Editing a minibinder against an ABM domain-containing protein

The target was an ABM domain-containing protein from the Bacteroidota/Chlorobiota group: MRKFLFEITYSINPKMRDEYLGVINQMKEIINAREGIQYSVFESDKSKNNFTEIFLCDSEEVYDKLEEEEHERLNPLNERIVMEFAIQKKTFYTTKHEV

The starting design was an 84-residue minibinder: GSIEVIRLSNPDHDIEIYPTKDYYPVAITDRDGNTMVVVIDEANAEAELSAVLADNGIDEADLEYERVTVELKRDLGVYPRRRR

A model of the two together, with the target as the first chain:
Amino acid sequence: MRKFLFEITYSINPKMRDEYLGVINQMKEIINAREGIQYSVFESDKSKNNFTEIFLCDSEEVYDKLEEEEHERLNPLNERIVMEFAIQKKTFYTTKHEV
Amino acid sequence: GSIEVIRLSNPDHDIEIYPTKDYYPVAITDRDGNTMVVVIDEANAEAELSAVLADNGIDEADLEYERVTVELKRDLGVYPRRRR
Repeated sequence: MRKFLFEITYSINPKMRDEYLGVINQMKEIINAREGIQYSVFESDKSKNNFTEIFLCDSEEVYDKLEEEEHERLNPLNERIVMEFAIQKKTFYTTKHEV
Repeated sequence: GSIEVIRLSNPDHDIEIYPTKDYYPVAITDRDGNTMVVVIDEANAEAELSAVLADNGIDEADLEYERVTVELKRDLGVYPRRRR
């Protein structure tokens, strides 16, 4: 199976940085407890408060199972990220497969 | 569960609008498969959609409109899944 990479990029309101990082810590706890996935969040060197969430999964099926099985715990956190923290409620999504 | 999605398209972009109770996620996908999502307010959706399209250089007159029923296993939330 090819590894699957899912990336989500956005900028957040600087005034909400601490609260955002708290939500990210909750996301890490939930996602990294699962087998076959590494979840990390990186801040842009060029743009302060611009972050990329990275889901590196052993396969796309692993990602699909995460979404299915953890939706109830993750969805409220994702809603806070987009609705409370993300500037203009704008997010960017990219998927890639290993070659 | 199934929901009704509004699709708009031209040669350069595919746009999907996911109507919910209080807000509309608008997903714009380019030819490279990169997707931007902007959540717009239902109460001012027409004006906000027009602004999003203009910000991305998308001419509304060039868009073909389609309404599509999509099967979902759970609530969509603010992060629309990419189609496979």

The site combined an exposed strand edge, around target T91 and Y93, with a helical surface carrying acidic E60, D64, E67 and E79, polar H71 and N75, and hydrophobic V82 and M83. The binder's fourth strand paired with that edge, while its C-terminal loop lay along the helices. All the structures and binding effects here were computed, and none was measured.

The first round combined M36P, V38A and R74L. Binder M36 had rested against target K90 and F92, V38 against K90, and R74 against H71, with a salt bridge to E67. The predicted effect on binding was strongly unfavorable. No reliable pose emerged, so I can only suspect that proline distorted the pairing strand while the other edits removed packing and charge complementarity.

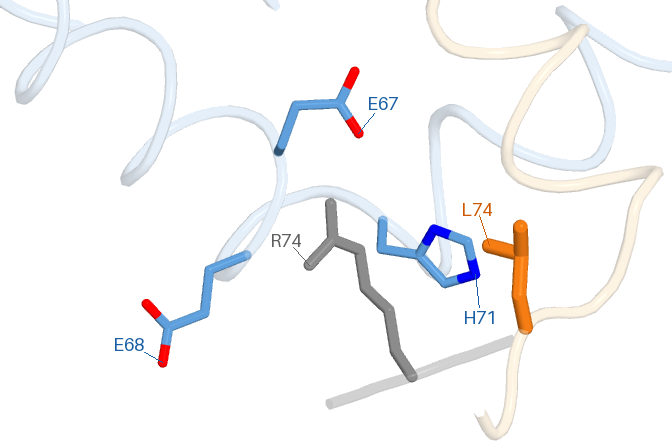
R74L near target E67, E68 and H71, with the variant laid onto the earlier pose, the old side chain gray, the new one orange and target residues blue. In every panel, a dashed line is a polar contact in that particular model; only those that persist from model to model count as bonds in the text.

Round two tried Y23L and V78A. Y23 had hydrogen-bonded to target E79 and touched M83, and V78 had sat against E79, V82 and M83. The variant was predicted to hold the target more loosely than the starting design. Both replacements kept hydrophobic contacts but lost E79, which may explain the cost.

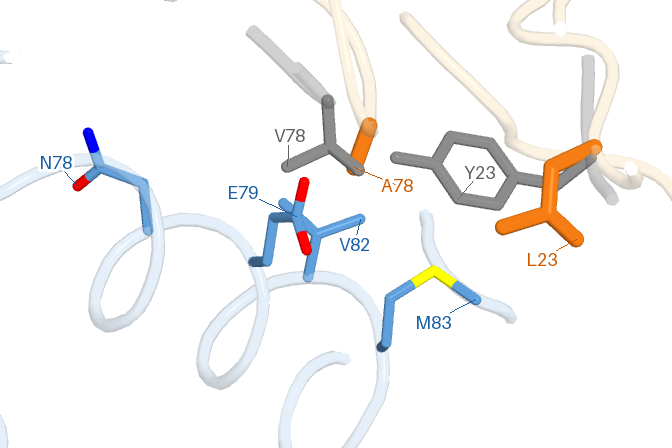
V78A and Y23L with target N78, E79, V82 and M83.

Round three made R74Y and R83K, replacing the arginine that met target E67 and H71 and another with no steady partner. Predicted recognition improved, and this became the best design so far. Y74 hydrogen-bonded to E67 and lay against E67, E68 and H71, while K83 stayed free. A ring that covers the helix and still offers a hydrogen bond was the likelier contributor, though the edits were not separated.

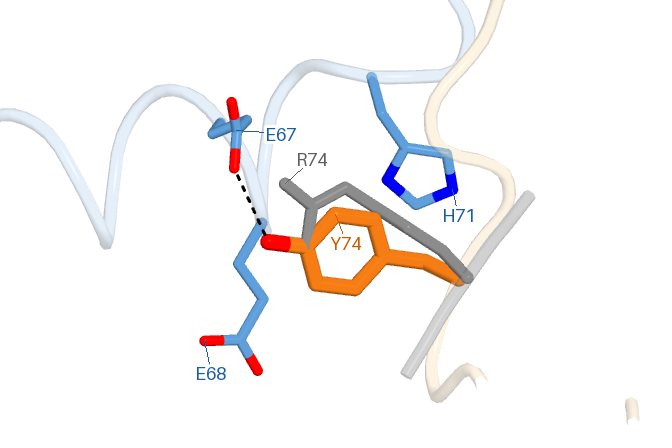
R74Y with target E67, E68 and H71.

In round four, Y74K replaced that tyrosine and R81M replaced an arginine lying on target F6. The computed effect on binding was unfavorable. K74 kept only H71, and M81 moved to Y93. Lysine did not engage the nearby glutamates, suggesting that positive charge was no substitute for the ring.

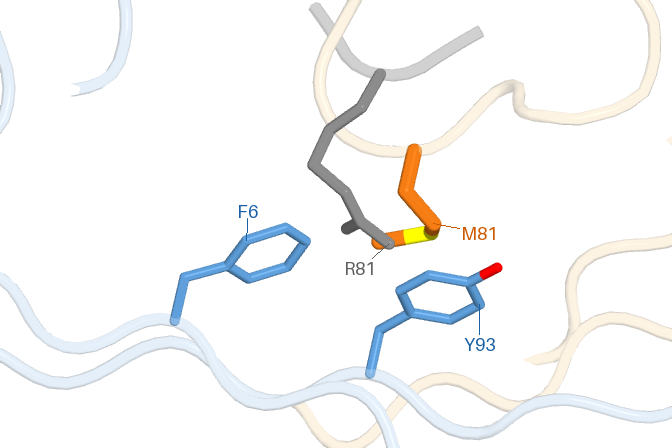
R81M with target F6 and Y93.

Round five paired M36K with V78I. M36 had covered target K90 and F92, and V78 now touched N78, E79 and V82. The modelled grip was far looser than that of the best design so far, and no pose could be trusted. Lysine beside target K90 might have been repelled, or isoleucine might have crowded the helix.

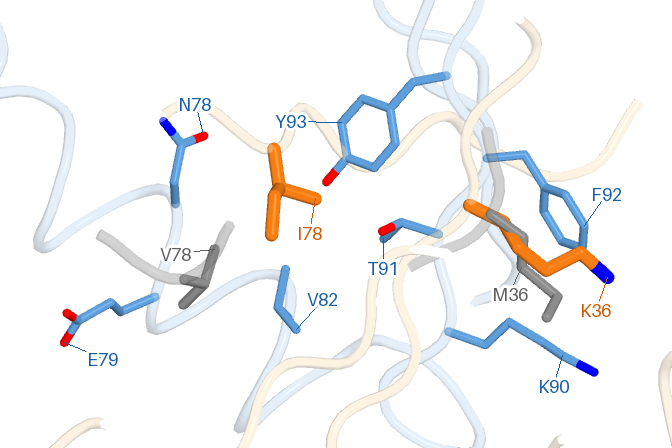
V78I and M36K, laid onto the earlier pose, with target N78, E79, V82, K90 and F92.

Round six tried L76T and V78H. L76 had only grazed target N75, whereas V78 was seated on N78, E79 and V82. Recognition was predicted to deteriorate. The pose shifted, with T76 meeting H71 and H78 hydrogen-bonding to N75, while the backbone bond from binder D75 to N75 disappeared. Histidine probably fitted the valine's seat poorly.

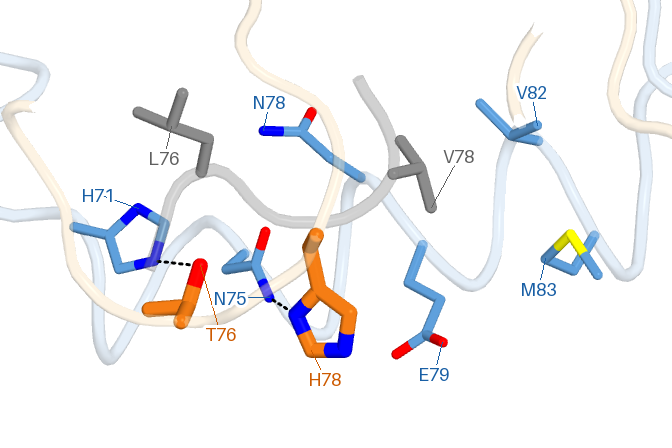
V78H and L76T with target H71, N75, N78, E79, V82 and M83.

Round seven brought P25T, V39P and Y79R. P25 had no steady contact, V39 touched target V82, M83 and K89 and made a backbone hydrogen bond to K89, and Y79 lay on F6 and Y93. The predicted effect was favorable, and all three edits were carried forward. R79 reached I8, F55 and Y93 and hydrogen-bonded to N78, while binder R82 settled against F4 and E60. T25 stayed free, and P39 kept M83 and K89 but lost the backbone bond. Arginine's long reach and polar tip may have outweighed that loss.

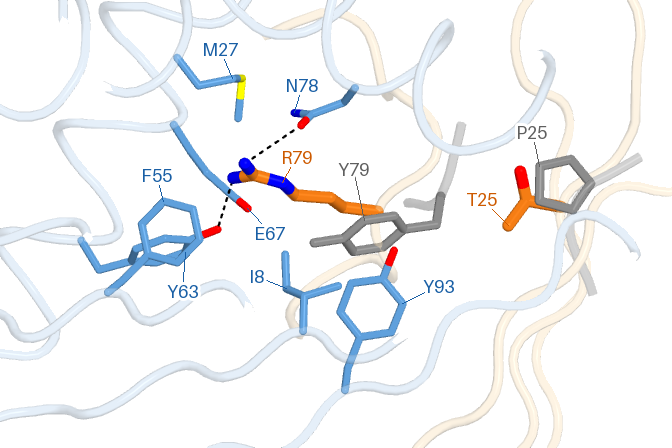
Y79R and P25T with target I8, M27, F55, Y63, E67, N78 and Y93.

Round eight made N34A and R79S. N34 had touched target T94, and R79 had spanned I8, F55, N78 and Y93. The variant was expected to hold on more loosely than the best design so far. A34 merely brushed Y93 and T94, S79 made only a hydrogen bond to Y93, and binder R82 lost E60 and D64. Serine was presumably too short to fill the arginine's place.

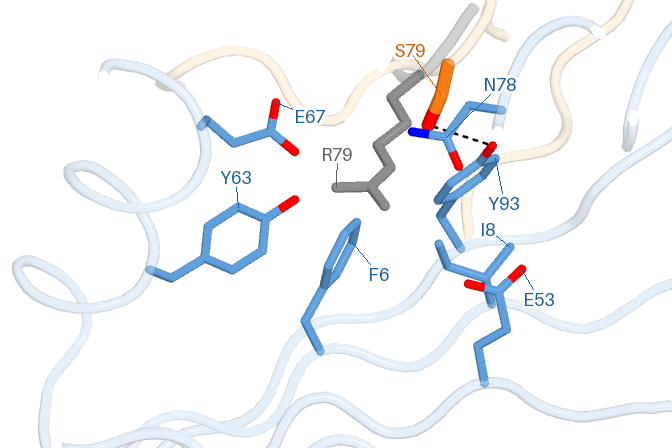
R79S with target F6, I8, E53, Y63, E67, N78 and Y93.

Round nine combined Y23R, L76M and R82L. Y23 had rested on target M83, L76 had no steady partner, and R82 had lain on F4 and Y63 with salt bridges to E60 and D64. Predicted recognition was about the same, and the edits were not kept. R23 retained M83 and paired with E79, M76 grazed N75, and L82 lost contact. Binder R81 took over F4 and E60, which may have compensated.

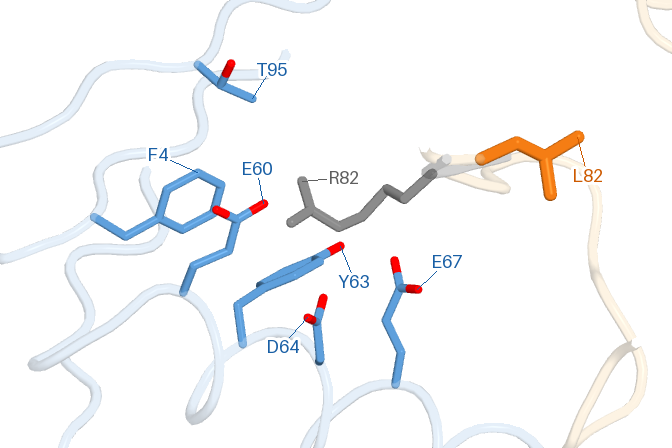
R82L with target F4, E60, Y63, D64, E67 and T95.

Round ten restored starting residues through P39V, Y74R and R79Y. P39 had touched target M83 and K89, Y74 had covered E67, E68 and H71, and R79 had reached I8, F55, N78 and Y93. The computed effect was unfavorable. V39 regained its backbone bond to K89, but R74 held only H71 and Y79 had no steady partner. The strand bond apparently could not repay the lost loop contacts.

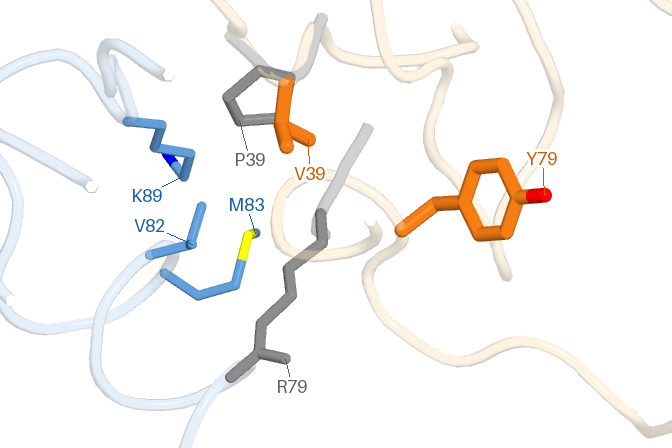
R79Y and P39V, with the old binder laid onto the new pose, beside target V82, M83 and K89.

Round eleven made N56A, in the binder's helix, and R81P, in its C-terminal loop. Neither old residue had a steady target contact. The variant was predicted to hold on more tightly and became the best design so far. The new residues also stayed clear, although binder Y23 regained target E79 and M36 regained K90. Alanine may have steadied the helix, or proline the loop, but the edited residues' contacts offered no explanation.

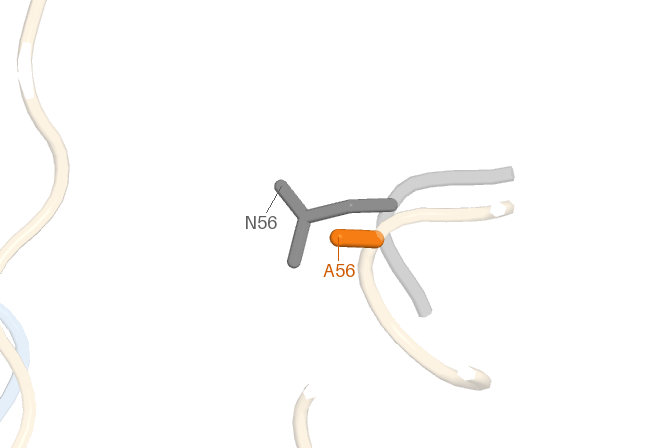
N56A, with no target residue close enough to be drawn.

Round twelve tried Y74H and G77A. Y74 had hydrogen-bonded to target E67 and covered E68 and H71, while G77 barely reached N75. Recognition was predicted to deteriorate sharply. H74 kept only H71, A77 pressed on N75, and binder D75 lost its backbone bond there. The shorter ring probably could not reach E67, and the added methyl may have displaced the loop.

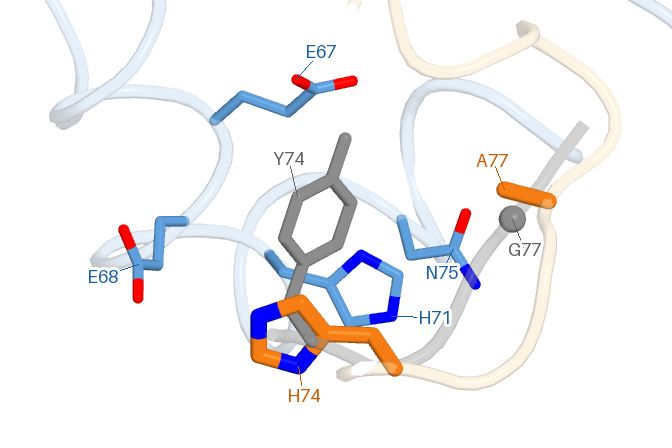
Y74H and G77A with target E67, E68, H71 and N75.

Round thirteen combined K73Y, G77F and R82L. K73 had touched target E68, G77 had skimmed N75, and R82 had lain on F4 and Y63 while pairing with E60 and D64. The predicted effect was strongly unfavorable. Y73 found no partner, F77 lay on N75, and L82 met F4, F6, Y63 and T95 without any salt bridge. Unlike in round nine, no arginine at binder position 81 could step in, though replacing the glycine may have mattered as much.

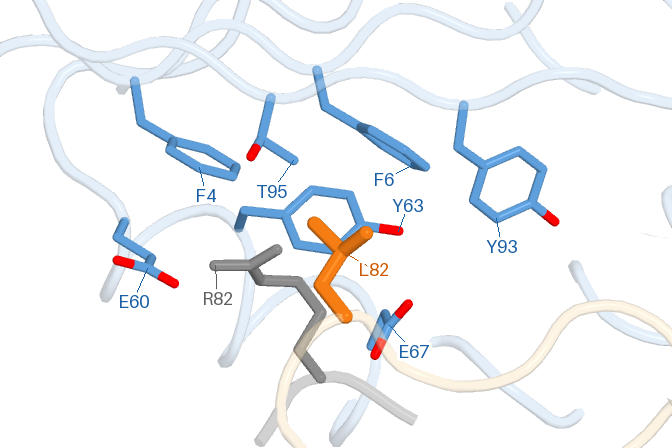
R82L with target F4, F6, E60, Y63, E67, Y93 and T95.

Round fourteen made R79H and R84H. By then R79 formed a salt bridge with target E53, hydrogen-bonded to Y63 and N78, and touched F55 and Y93, while R84 paired with D64. The modelled grip was looser than that of the best design so far. H79 touched I8, N78 and Y93 and hydrogen-bonded to E67, but H84 made no steady contact. Largely neutral histidines probably suited this acidic surface less well.

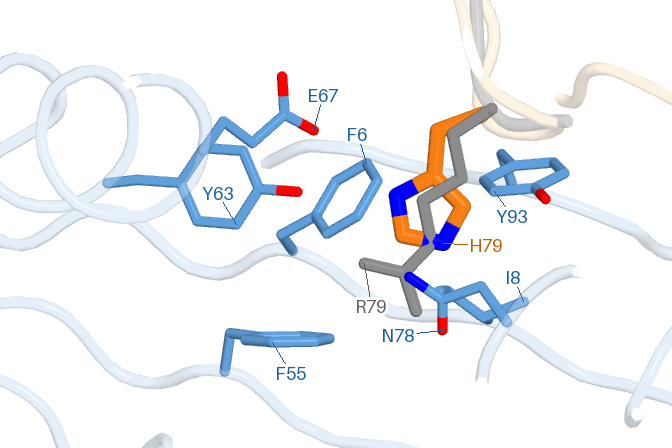
R79H with target F6, I8, F55, Y63, E67, N78 and Y93.

Round fifteen paired G33Y with Y74H. G33 had barely met target Y93 and T94, and Y74 had held E67, E68 and H71. Predicted recognition fell steeply. Y33 only brushed Y93, and H74 touched E68 and H71 but again missed E67. That recurring loss pointed to the tyrosine's hydroxyl, although both Y74H variants also replaced a glycine.

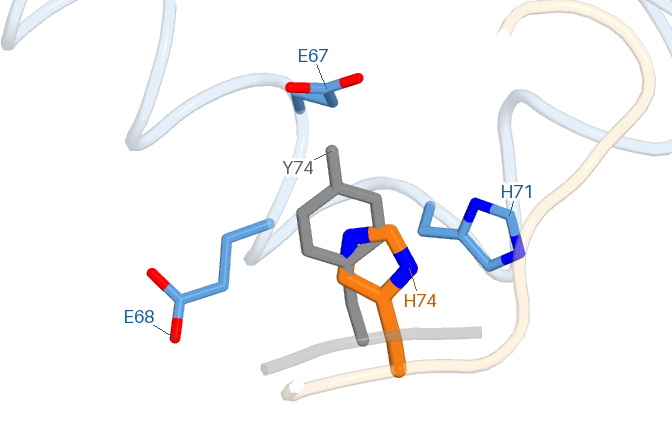
Y74H with target E67, E68 and H71.

Round sixteen tried V37E and L76M. V37 had made a backbone hydrogen bond to target T91 and leaned on Y93, while L76 grazed N75. The computed effect was strongly unfavorable, with no dependable pose. Since L76M had appeared in round nine without evident harm, I suspect the glutamate, which put a charge where a strand-favoring hydrophobic residue had been.

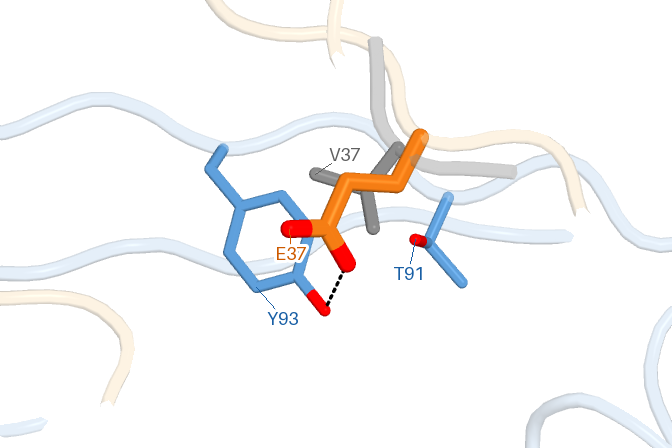
V37E with target T91 and Y93.

Round seventeen made E16N and K73P. E16 had no steady target contact, and K73 had rested on target E68. The variant was predicted to hold on more tightly than the best design so far, and both edits were kept. N16 stayed clear, P73 retained E68, and binder K83 came against E60 and D64, though R79 lost F55 and Y63. Proline may have stiffened the loop just before Y74, but its share was not isolated.

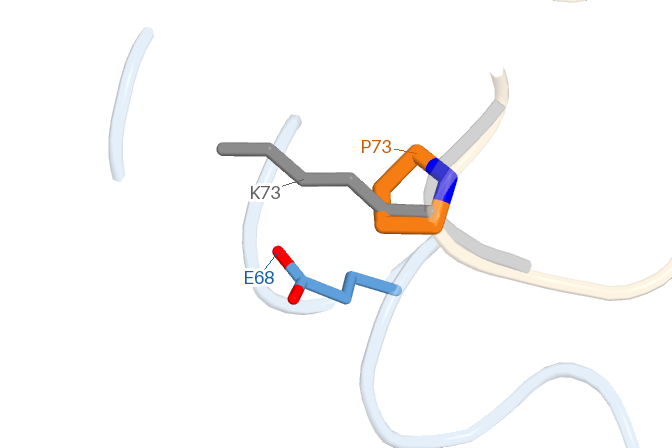
K73P with target E68.

That variant was the best overall, with a confidently modelled interface and predicted binding far better than at the start. It carried E16N, P25T, V39P, N56A, K73P, R74Y, Y79R, R81P and R83K: GSIEVIRLSNPDHDINIYPTKDYYTVAITDRDGNTMVVPIDEANAEAELSAVLADAGIDEADLEYERVTVELPYDLGVRPPRKR

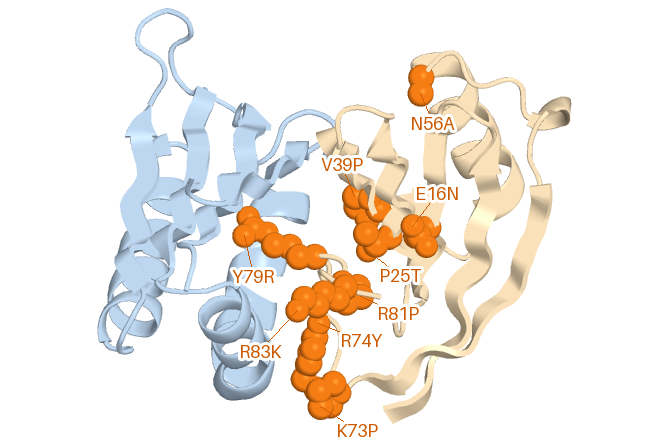
The final complex, with the target pale blue, the binder pale orange and side chains that differ from the start as orange spheres.

The predictions favored a binder that paired with the target's strand edge and laid a loop across its helices. Along the strand, binder T35 and V37 supplied backbone bonds to target Y93 and T91, with hydrophobic side chains at positions 36 to 39 covering K89, K90, F92 and Y93. Proline was accommodated at 39, but proline or lysine at 36 and glutamate at 37 appeared only in variants without a reliable pose. Binder position 23 was served by tyrosine, or possibly arginine, reaching both target E79 and M83.

In the loop, the predictions favored tyrosine at 74 against target E67, E68 and H71, glycine at 77 beside N75, and valine at 78 against N78, E79 and V82. They favored arginine at 79, reaching Y93, N78 and E53, and positive side chains at 82 and 83 facing E60 and D64. Prolines at 73 and 81 accompanied predicted gains. The changes to avoid were replacing Y74 or V78, adding bulk at 77, shortening R79, and removing charge near E60 and D64 without a substitute. Because every round combined edits, each of these preferences remains an inference.